How does a small helical protein grip a surface that is part grease and part polar chemistry? At this site on a Lactobacillaceae kinase, leucine, methionine and aromatic side chains lie beside charged loops and a strand with exposed backbone. A binder has to cover the nonpolar groups without stranding the polar ones it takes away from water.

The target sequence: MDPVLIVLRGNAVTGKTSVASALQERLGTTNVMLVQQDITEKHTDTQILMIQKLVNYGKKHFHYVILDGILPKKVYGEMLHSFIEDFGSQQLVYYFNDSFEQTLKHNKQKIQPHDIDKLKSWWNDSDILSVEDIKLENAEIEEYTNQIIDDINDLPLF

The starting design, a 66-residue minibinder: MSKEKEVKVMKKIQEIMKKYNNALIEGKDSSDEEIKEIQKEFEELLDENGLDEMKDWLKELYDSAR

This is the structural model for those sequences.
Amino acid sequence: MDPVLIVLRGNAVTGKTSVASALQERLGTTNVMLVQQDITEKHTDTQILMIQKLVNYGKKHFHYVILDGILPKKVYGEMLHSFIEDFGSQQLVYYFNDSFEQTLKHNKQKIQPHDIDKLKSWWNDSDILSVEDIKLENAEIEEYTNQIIDDINDLPLF
Amino acid sequence: MSKEKEVKVMKKIQEIMKKYNNALIEGKDSSDEEIKEIQKEFEELLDENGLDEMKDWLKELYDSAR
């Protein structure tokens, strides 16, 4: 069976990590290589190297690779396009299209809220890789998870 | 290595790399004991689990802290 890449992108505090965890449980914990990118302002070359090694390992050894992170196009776009090329038809790229207002609401509810100036500094409006990205908005974690599972099931399996 | 152990090891690698990135962001480099300890922890984890295909990564990690 060819490995499947699932990319979950979007601004901080958009529910990406909750969806990634739910997907891992639904697909089977031992079937999934979960790769999570930290928020960073520096040393993105080291981050890119780490993500590349982990995704390549996941491609060789797991049925699914989930890449979860903010992953701004300006910094990670070339890396992400190379992954899409490597996985061919077996990939799905999602963008969590929450508003900044919704993000501020969610941040206030965190145990350790981010500084609002930091949230503004990280914010990218509609940071889509390509027109083929699947935008996610106006739904709950379970709905997003169900949609992604349905999309995976619609991919050809070999 | 069992698939369950493999999942845990991959998660631990990411935790080690999070510590490494945080130390680099704080301005630490190869002269700092924290960086040396993290590099050693990573090497030991790869050796213990026979992850030879990731060992090329070690050189890049050492270079990034210079």
């Amino acid at each position: 069976m060819d490995p499947v890449l699932i990319v979950l992108r979007g601004n901080a505090v958009t529910g990406k990590t909750s969806v990634a965890s739910a997907l891992q449980e639904r697909l089977g914990t031992t079937n999934v290589m979960l790769v999570q990118q930290d928020i960073t302002e520096k040393h993105t070359d080291t981050q890119i190297l780490m993500i590349q090694k982990l995704v390549n390992y996941g491609k060789k050894h797991f049925h699914y690779v989930i890449l979860d992170g903010i992953l701004p196009k300006k910094v990670y776009g070339e890396m992400l396009h190379s992954f899409i090329e490597d996985f061919g038809s077996q990939q799905l790229v999602y963008y969590f299209n929450d508003s900044f207002e919704q993000t501020l609401k969610h941040n206030k509810q965190k145990i350790q809220p981010h500084d609002i100036d930091k949230l503004k500094s990280w914010w990218n409006d509609s940071d889509i890789l390509s027109v083929e990205d699947i935008k996610l908005e106006n739904a709950e974690i379970e709905e997003y998870t169900n949609q992604i599972i349905d999309d995976i099931n619609d991919l050809p399996l070999f | 290595m069992s698939k369950e152990k493999e999942v845990k090891v991959m998660k631990k690698i990411q935790e080690i790399m999070k510590k490494y990135n945080n130390a680099l962001i704080e301005g630490k480099d190869s002269s700092d004991e924290e960086i040396k300890e993290i590099q050693k922890e990573f090497e030991e984890l790869l050796d213990e689990n026979g992850l030879d295909e990731m060992k090329d990564w070690l050189k890049e990690l050492y270079d990034s802290a210079r």

All structures and outcomes here are computed, and none has been checked by experiment. Each round makes two substitutions in the binder and compares the result with the template, the best design up to that point. The binder faces the target mainly through helices 1 and 3.

Round 1 tries V7E and L24Q in helix 1. V7 rests against the target's F62, while L24 touches the target's H43 and hydrogen-bonds to it through its own backbone. The predicted effect on binding is a reduction. E7 only grazes F62, and the new glutamine loses H43. Polar side chains probably make poorer covers for these rings.

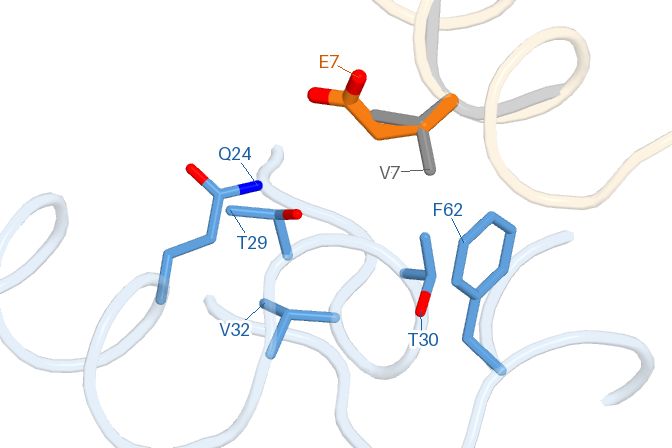
V7E near the target's T29, V32 and F62, with the old side chain gray, the new one orange and target residues blue. Throughout, dashed lines are the polar contacts of just the one model drawn; the text goes by what most predictions agree on, which may be fewer bonds.

Round 2 makes K3V and E6G. K3 touches the target's T30 and F62 and hydrogen-bonds to its H61 backbone, while E6 lies against the target's Y57 and F62, hydrogen-bonding to the tyrosine. With this pair, predicted binding weakens sharply. V3 keeps only T30, and G6 has no lasting contact. Both hydrogen bonds are gone, and glycine may also loosen the helix.

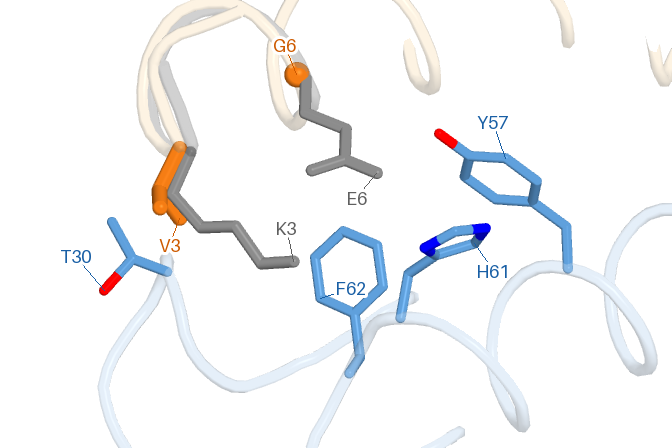
K3V and E6G with the target's T30, Y57, H61 and F62.

Round 3 brings I13L and W57M. I13 just brushes the target's L54, and W57, in helix 3, spans the target's L49, M50 and K53. This variant is predicted to be a stronger binder and becomes the template. L13 remains peripheral and M57 touches K53, while the binder's V7, M17 and Y20 gain the target's T29, L54 and M50, respectively. Removing the bulky indole may let helix 1 settle closer, though I13L could also contribute.

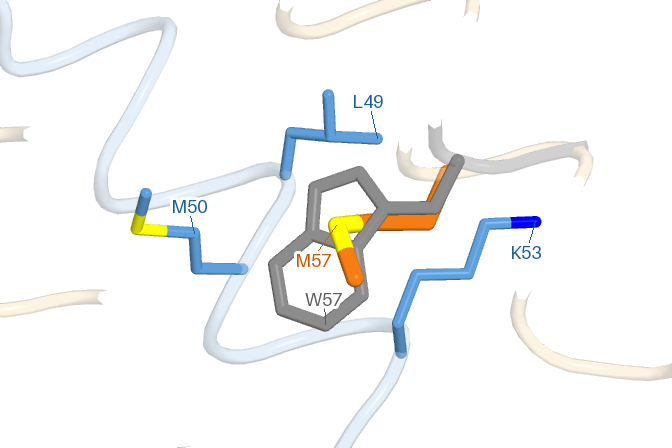
W57M beside the target's L49, M50 and K53.

Round 4 tests M10D and E60M. M10 nestles against the target's M33 and Y57, and E60 against its L49. For this variant, modelled binding deteriorates severely. No reliable bound arrangement emerges, so there are no new contacts to read. A plausible cause is the cost of burying aspartate among nonpolar groups.

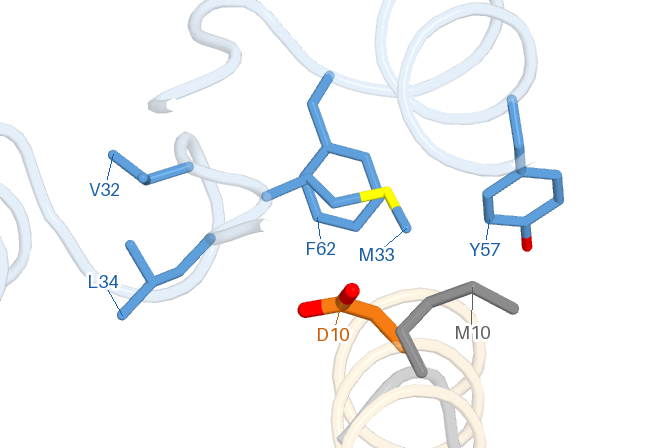
M10D among the target's M33, L34, Y57 and F62.

Round 5 combines M10T with Q14M. Next to M10's patch, Q14 hydrogen-bonds to the backbone of the target's L34 and Q36 and touches its L54. The pair is a large predicted loss for binding. T10 still reaches M33 and Y57, and M14 keeps L54, but the strand hydrogen bonds vanish, as does the binder's bond to H43. Methionine cannot stand in for an amide, which likely explains part of the loss.

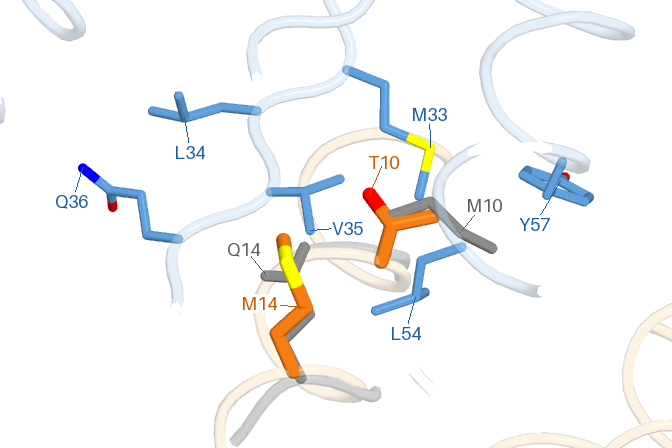
Q14M and M10T with the target's M33, L34, Q36, L54 and Y57.

Round 6 introduces N21L and M54V. N21 touches the target's Q47, and the binder's M54 touches the target's K53 and Y57. The computed effect is roughly neutral, so the template stays. L21 adds the target's T46, while V54 keeps only Y57 and the binder's L51 slips off that ring. Gains and losses may cancel.

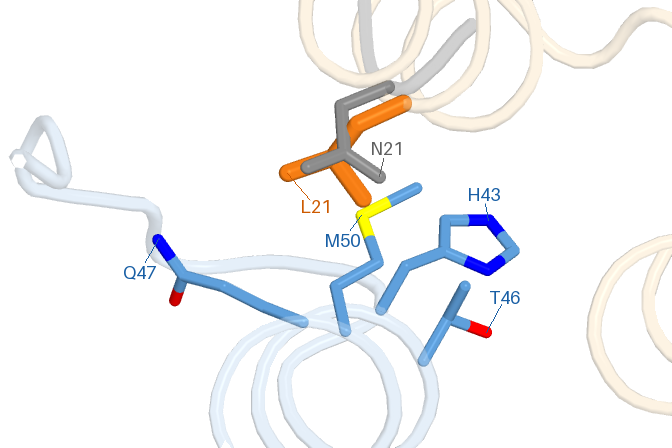
N21L near the target's T46, Q47 and M50.

Round 7 makes E4P and E53N. E4 skims the target's T30, while E53 lies against the target's Y57 and H61 and hydrogen-bonds to the histidine. With these substitutions, predicted binding falls steeply. Neither new residue holds a contact, and the binder shifts, losing contacts along both helices. Proline may disturb the start of helix 1, but the two effects cannot be separated.

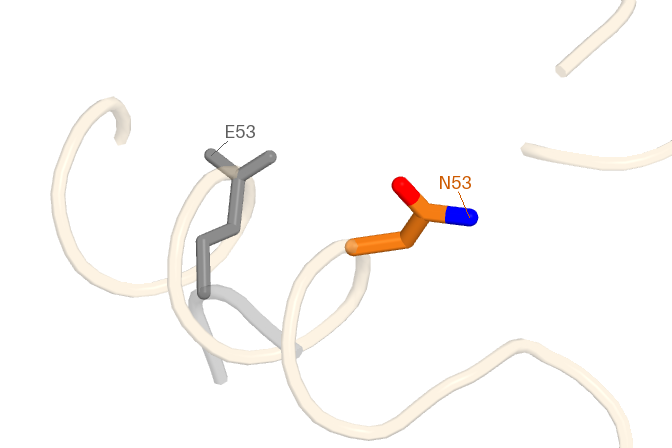
E53N, with the old binder laid onto the new pose and no target residue near enough to draw.

Round 8 pairs M10K with L51M. Both M10 and the loop residue L51 touch the target's Y57, and M10 also meets its M33. The variant is predicted to be a far weaker binder, with no dependable placement on the target. Both charges have now fared badly at position 10, suggesting that this pocket needs an uncharged occupant, although each came with a second substitution.

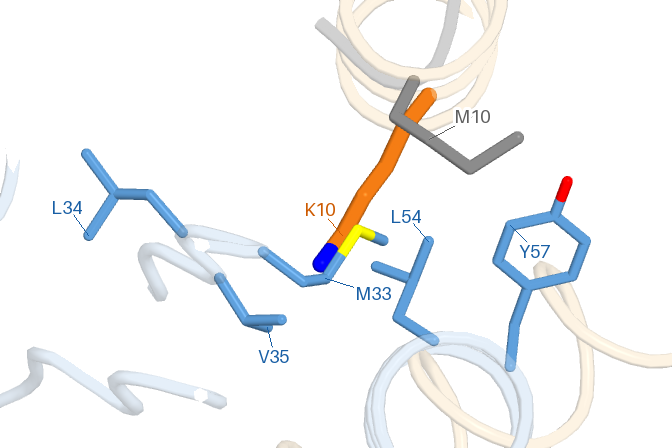
M10K, laid onto the earlier design's pose, with the target's M33, L34, L54 and Y57.

Round 9 tries Q14N and M17K. Q14 bonds to the target's strand, and M17 covers the target's M50 and L54. For this pair, binding is expected to deteriorate greatly. N14 retains the backbone bonds, and K17 hydrogen-bonds to the target's Q36, Q37 and Q47, yet both lose L54 and the binder shifts. Extra hydrogen bonds apparently do not repay lost nonpolar contact and a charge placed beside M50.

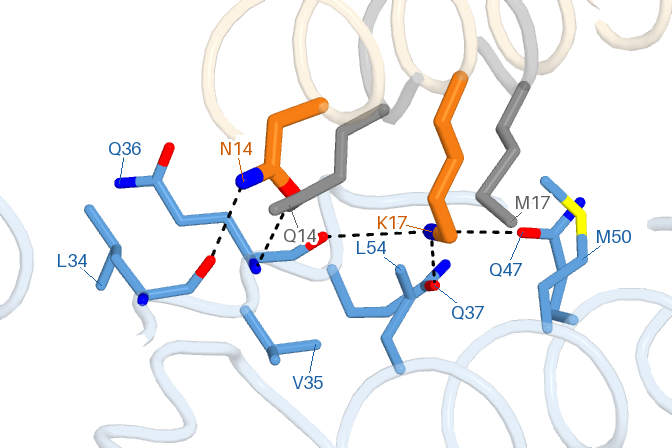
M17K and Q14N with the target's L34, Q36, Q37, Q47, M50 and L54.

Round 10 tests Q14K and Y20Q, replacing the strand-binding amide and a ring that leans on the target's M50. Together they are a heavy predicted loss, and the modelled complex is too uncertain to interpret. Lysine can donate hydrogen bonds but cannot accept them, so it may be a poor match for the strand.

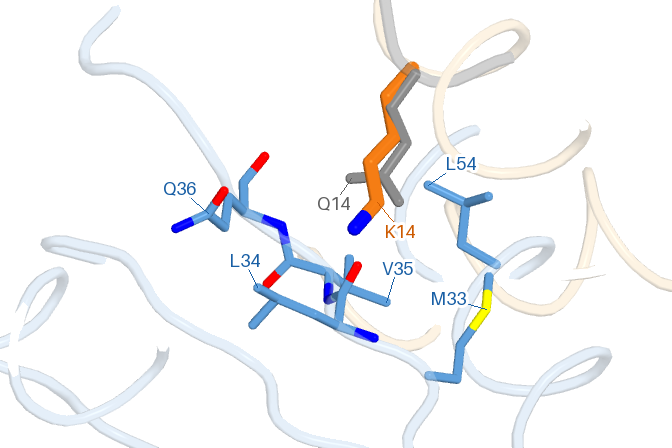
Q14K, laid onto the earlier design's pose, with the target's L34, V35, Q36 and L54.

Round 11 revisits N21L, this time with I25D. N21 touches the target's Q47, and I25 hovers near the target's T40, K42 and H43. The predicted effect is an improvement, and both substitutions enter the template. L21 reaches T46, Q47 and M50, D25 hydrogen-bonds to T40, and the binder's S64 picks up T46. Each side chain seems matched to its surroundings, leucine to the helix face and aspartate to the polar loop, but neither has been tested alone.

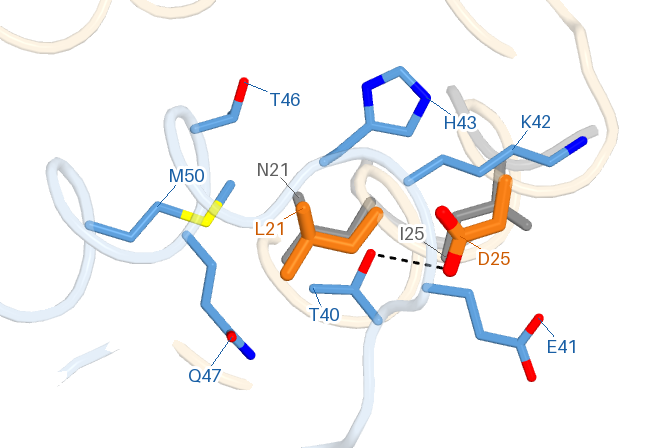
N21L and I25D with the target's T40, K42, H43, T46, Q47 and M50.

Round 12 makes Y20F and E60R, whose original residues touch the target's M50 and L49, respectively. With these, predicted binding holds steady and the template is unchanged. Both contacts survive, though the binder's K18 leaves the target's D38. The tyrosine hydroxyl seems dispensable, as does the negative charge at position 60.

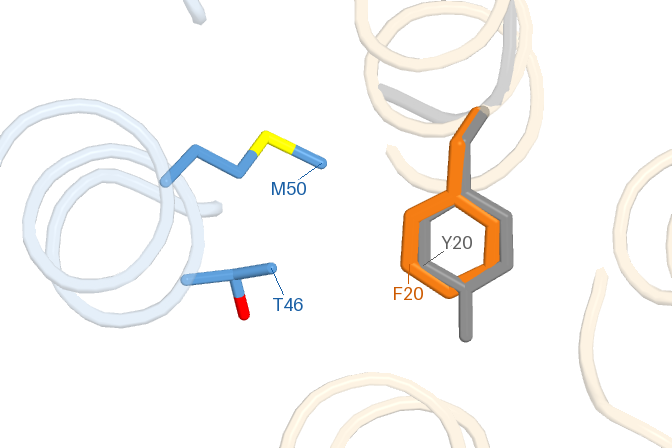
Y20F beside the target's T46 and M50.

Round 13 brings Q14R and L51N. Q14 links the target's strand and L54, while L51 rests on the target's Y57. The result is modelled as a much weaker binder. R14 hydrogen-bonds to Q36 and forms a salt bridge with D38, but gives up the backbone bonds and L54, and N51 scarcely meets Y57. A salt bridge is probably poor compensation for glutamine's close fit and leucine's cover.

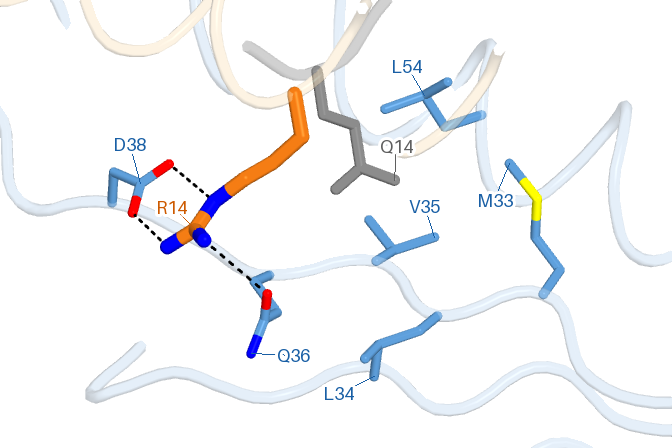
Q14R with the target's L34, Q36, D38 and L54.

Round 14 tests E53A and L61I. E53 contacts the target's Y57 and H61, and the binder's L61 touches the target's L49 and M50. For this variant, predicted binding persists essentially unchanged, and the template stands. A53 has no stable partner, I61 keeps M50, and the salt bridge to the target's K53 passes from the binder's D56 to its E60. E53's hydrogen bond therefore looks optional, which points toward proline as the trouble in round 7.

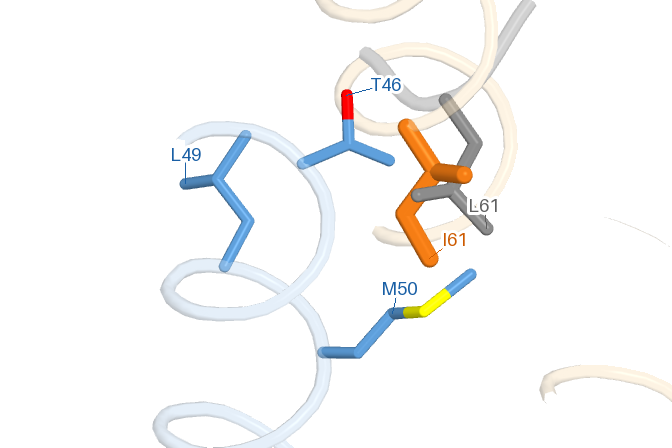
L61I near the target's T46, L49 and M50.

Round 15 combines Y20A and M54S. Y20 covers the target's M50, and M54 its K53 and Y57. The pair is a predicted loss for binding. A20 falls out of contact, S54 only brushes Y57, and the binder's L21 loses T46 and M50. Such small side chains likely leave too much nonpolar surface uncovered.

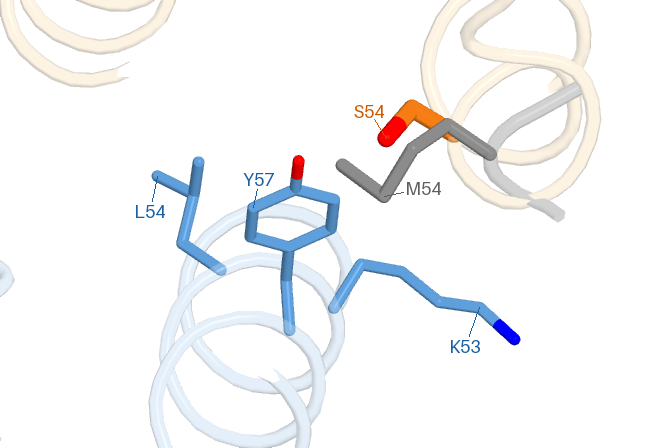
M54S with the target's K53, L54 and Y57.

Round 16 makes D25N and L61H. D25 hydrogen-bonds to the target's T40, and L61 sits against its L49 and M50. The computed effect on binding is a reduction. N25 keeps the T40 bond and adds one to the target's K42 backbone, whereas the new histidine finds no steady partner. Lost nonpolar contact is the likelier cause, though removing aspartate's charge may matter too.

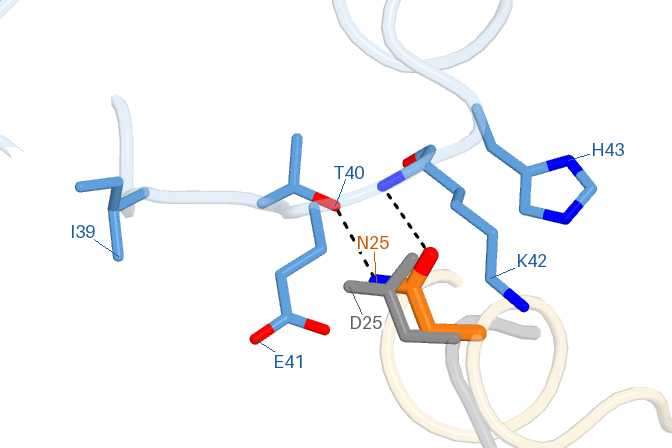
D25N beside the target's T40, E41, K42 and H43.

Round 17 tries E60D and S64K, at positions touching the target's L49 and T46, respectively. With both, predicted binding stays about level, and neither is carried forward. D60 and K64 keep the same partners, suggesting that this edge of the interface accommodates varied lengths and charges.

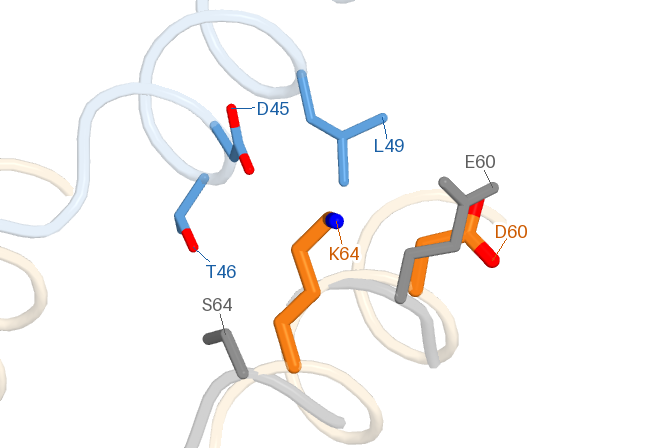
S64K and E60D with the target's D45, T46 and L49.

Round 18 introduces E53Y and L61Q. E53 meets the target's Y57 and H61, and L61 its L49 and M50. This variant is predicted to be a weaker binder. Y53 makes only glancing contact, and Q61 touches T46 and L49 but leaves M50. Since isoleucine kept M50 and histidine also lost it, position 61 seems to prefer an aliphatic side chain.

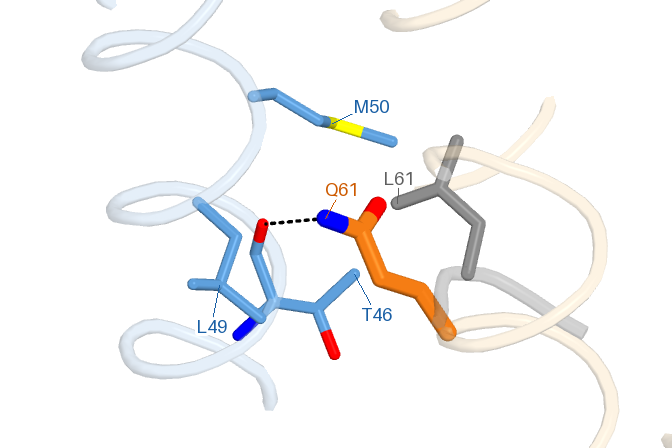
L61Q with the target's T46, L49 and M50.

The best design overall comes from round 11 and carries I13L, W57M, N21L and I25D. It is predicted to bind far better than the start, with a confidently modelled interface.

Its sequence: MSKEKEVKVMKKLQEIMKKYLNALDEGKDSSDEEIKEIQKEFEELLDENGLDEMKDMLKELYDSAR

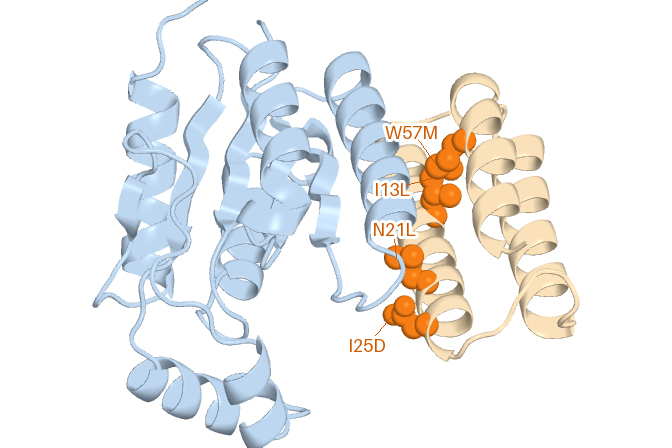
The final complex, with the target pale blue, the binder pale orange and side chains that differ from the start as orange spheres.

So what does this target want? Allowing for the fact that substitutions came in pairs, the predictions favor a nonpolar core with a few well-placed hydrogen bonds. On helix 1, that means methionine at 10 against the target's M33 and Y57, and glutamine at 14 to reach both its strand backbone and L54. Around the target's M50, they favor methionine at 17, an aromatic ring at 20, leucine at 21 and leucine or isoleucine at 61. The binder's 51 and 54 do best as nonpolar neighbors of the target's Y57, and its 57 as methionine, with leucine at 13.

Toward the ends of helix 1, the predictions favor keeping K3, E6, V7 and L24, with aspartate at 25 facing the target's T40. Binder positions 60 and 64 appear flexible, and 53 tolerates alanine. The choices to avoid are charges at 10, 14 or 17, small residues at 20, polar ones at 54 or 61, and glycine or proline early in helix 1.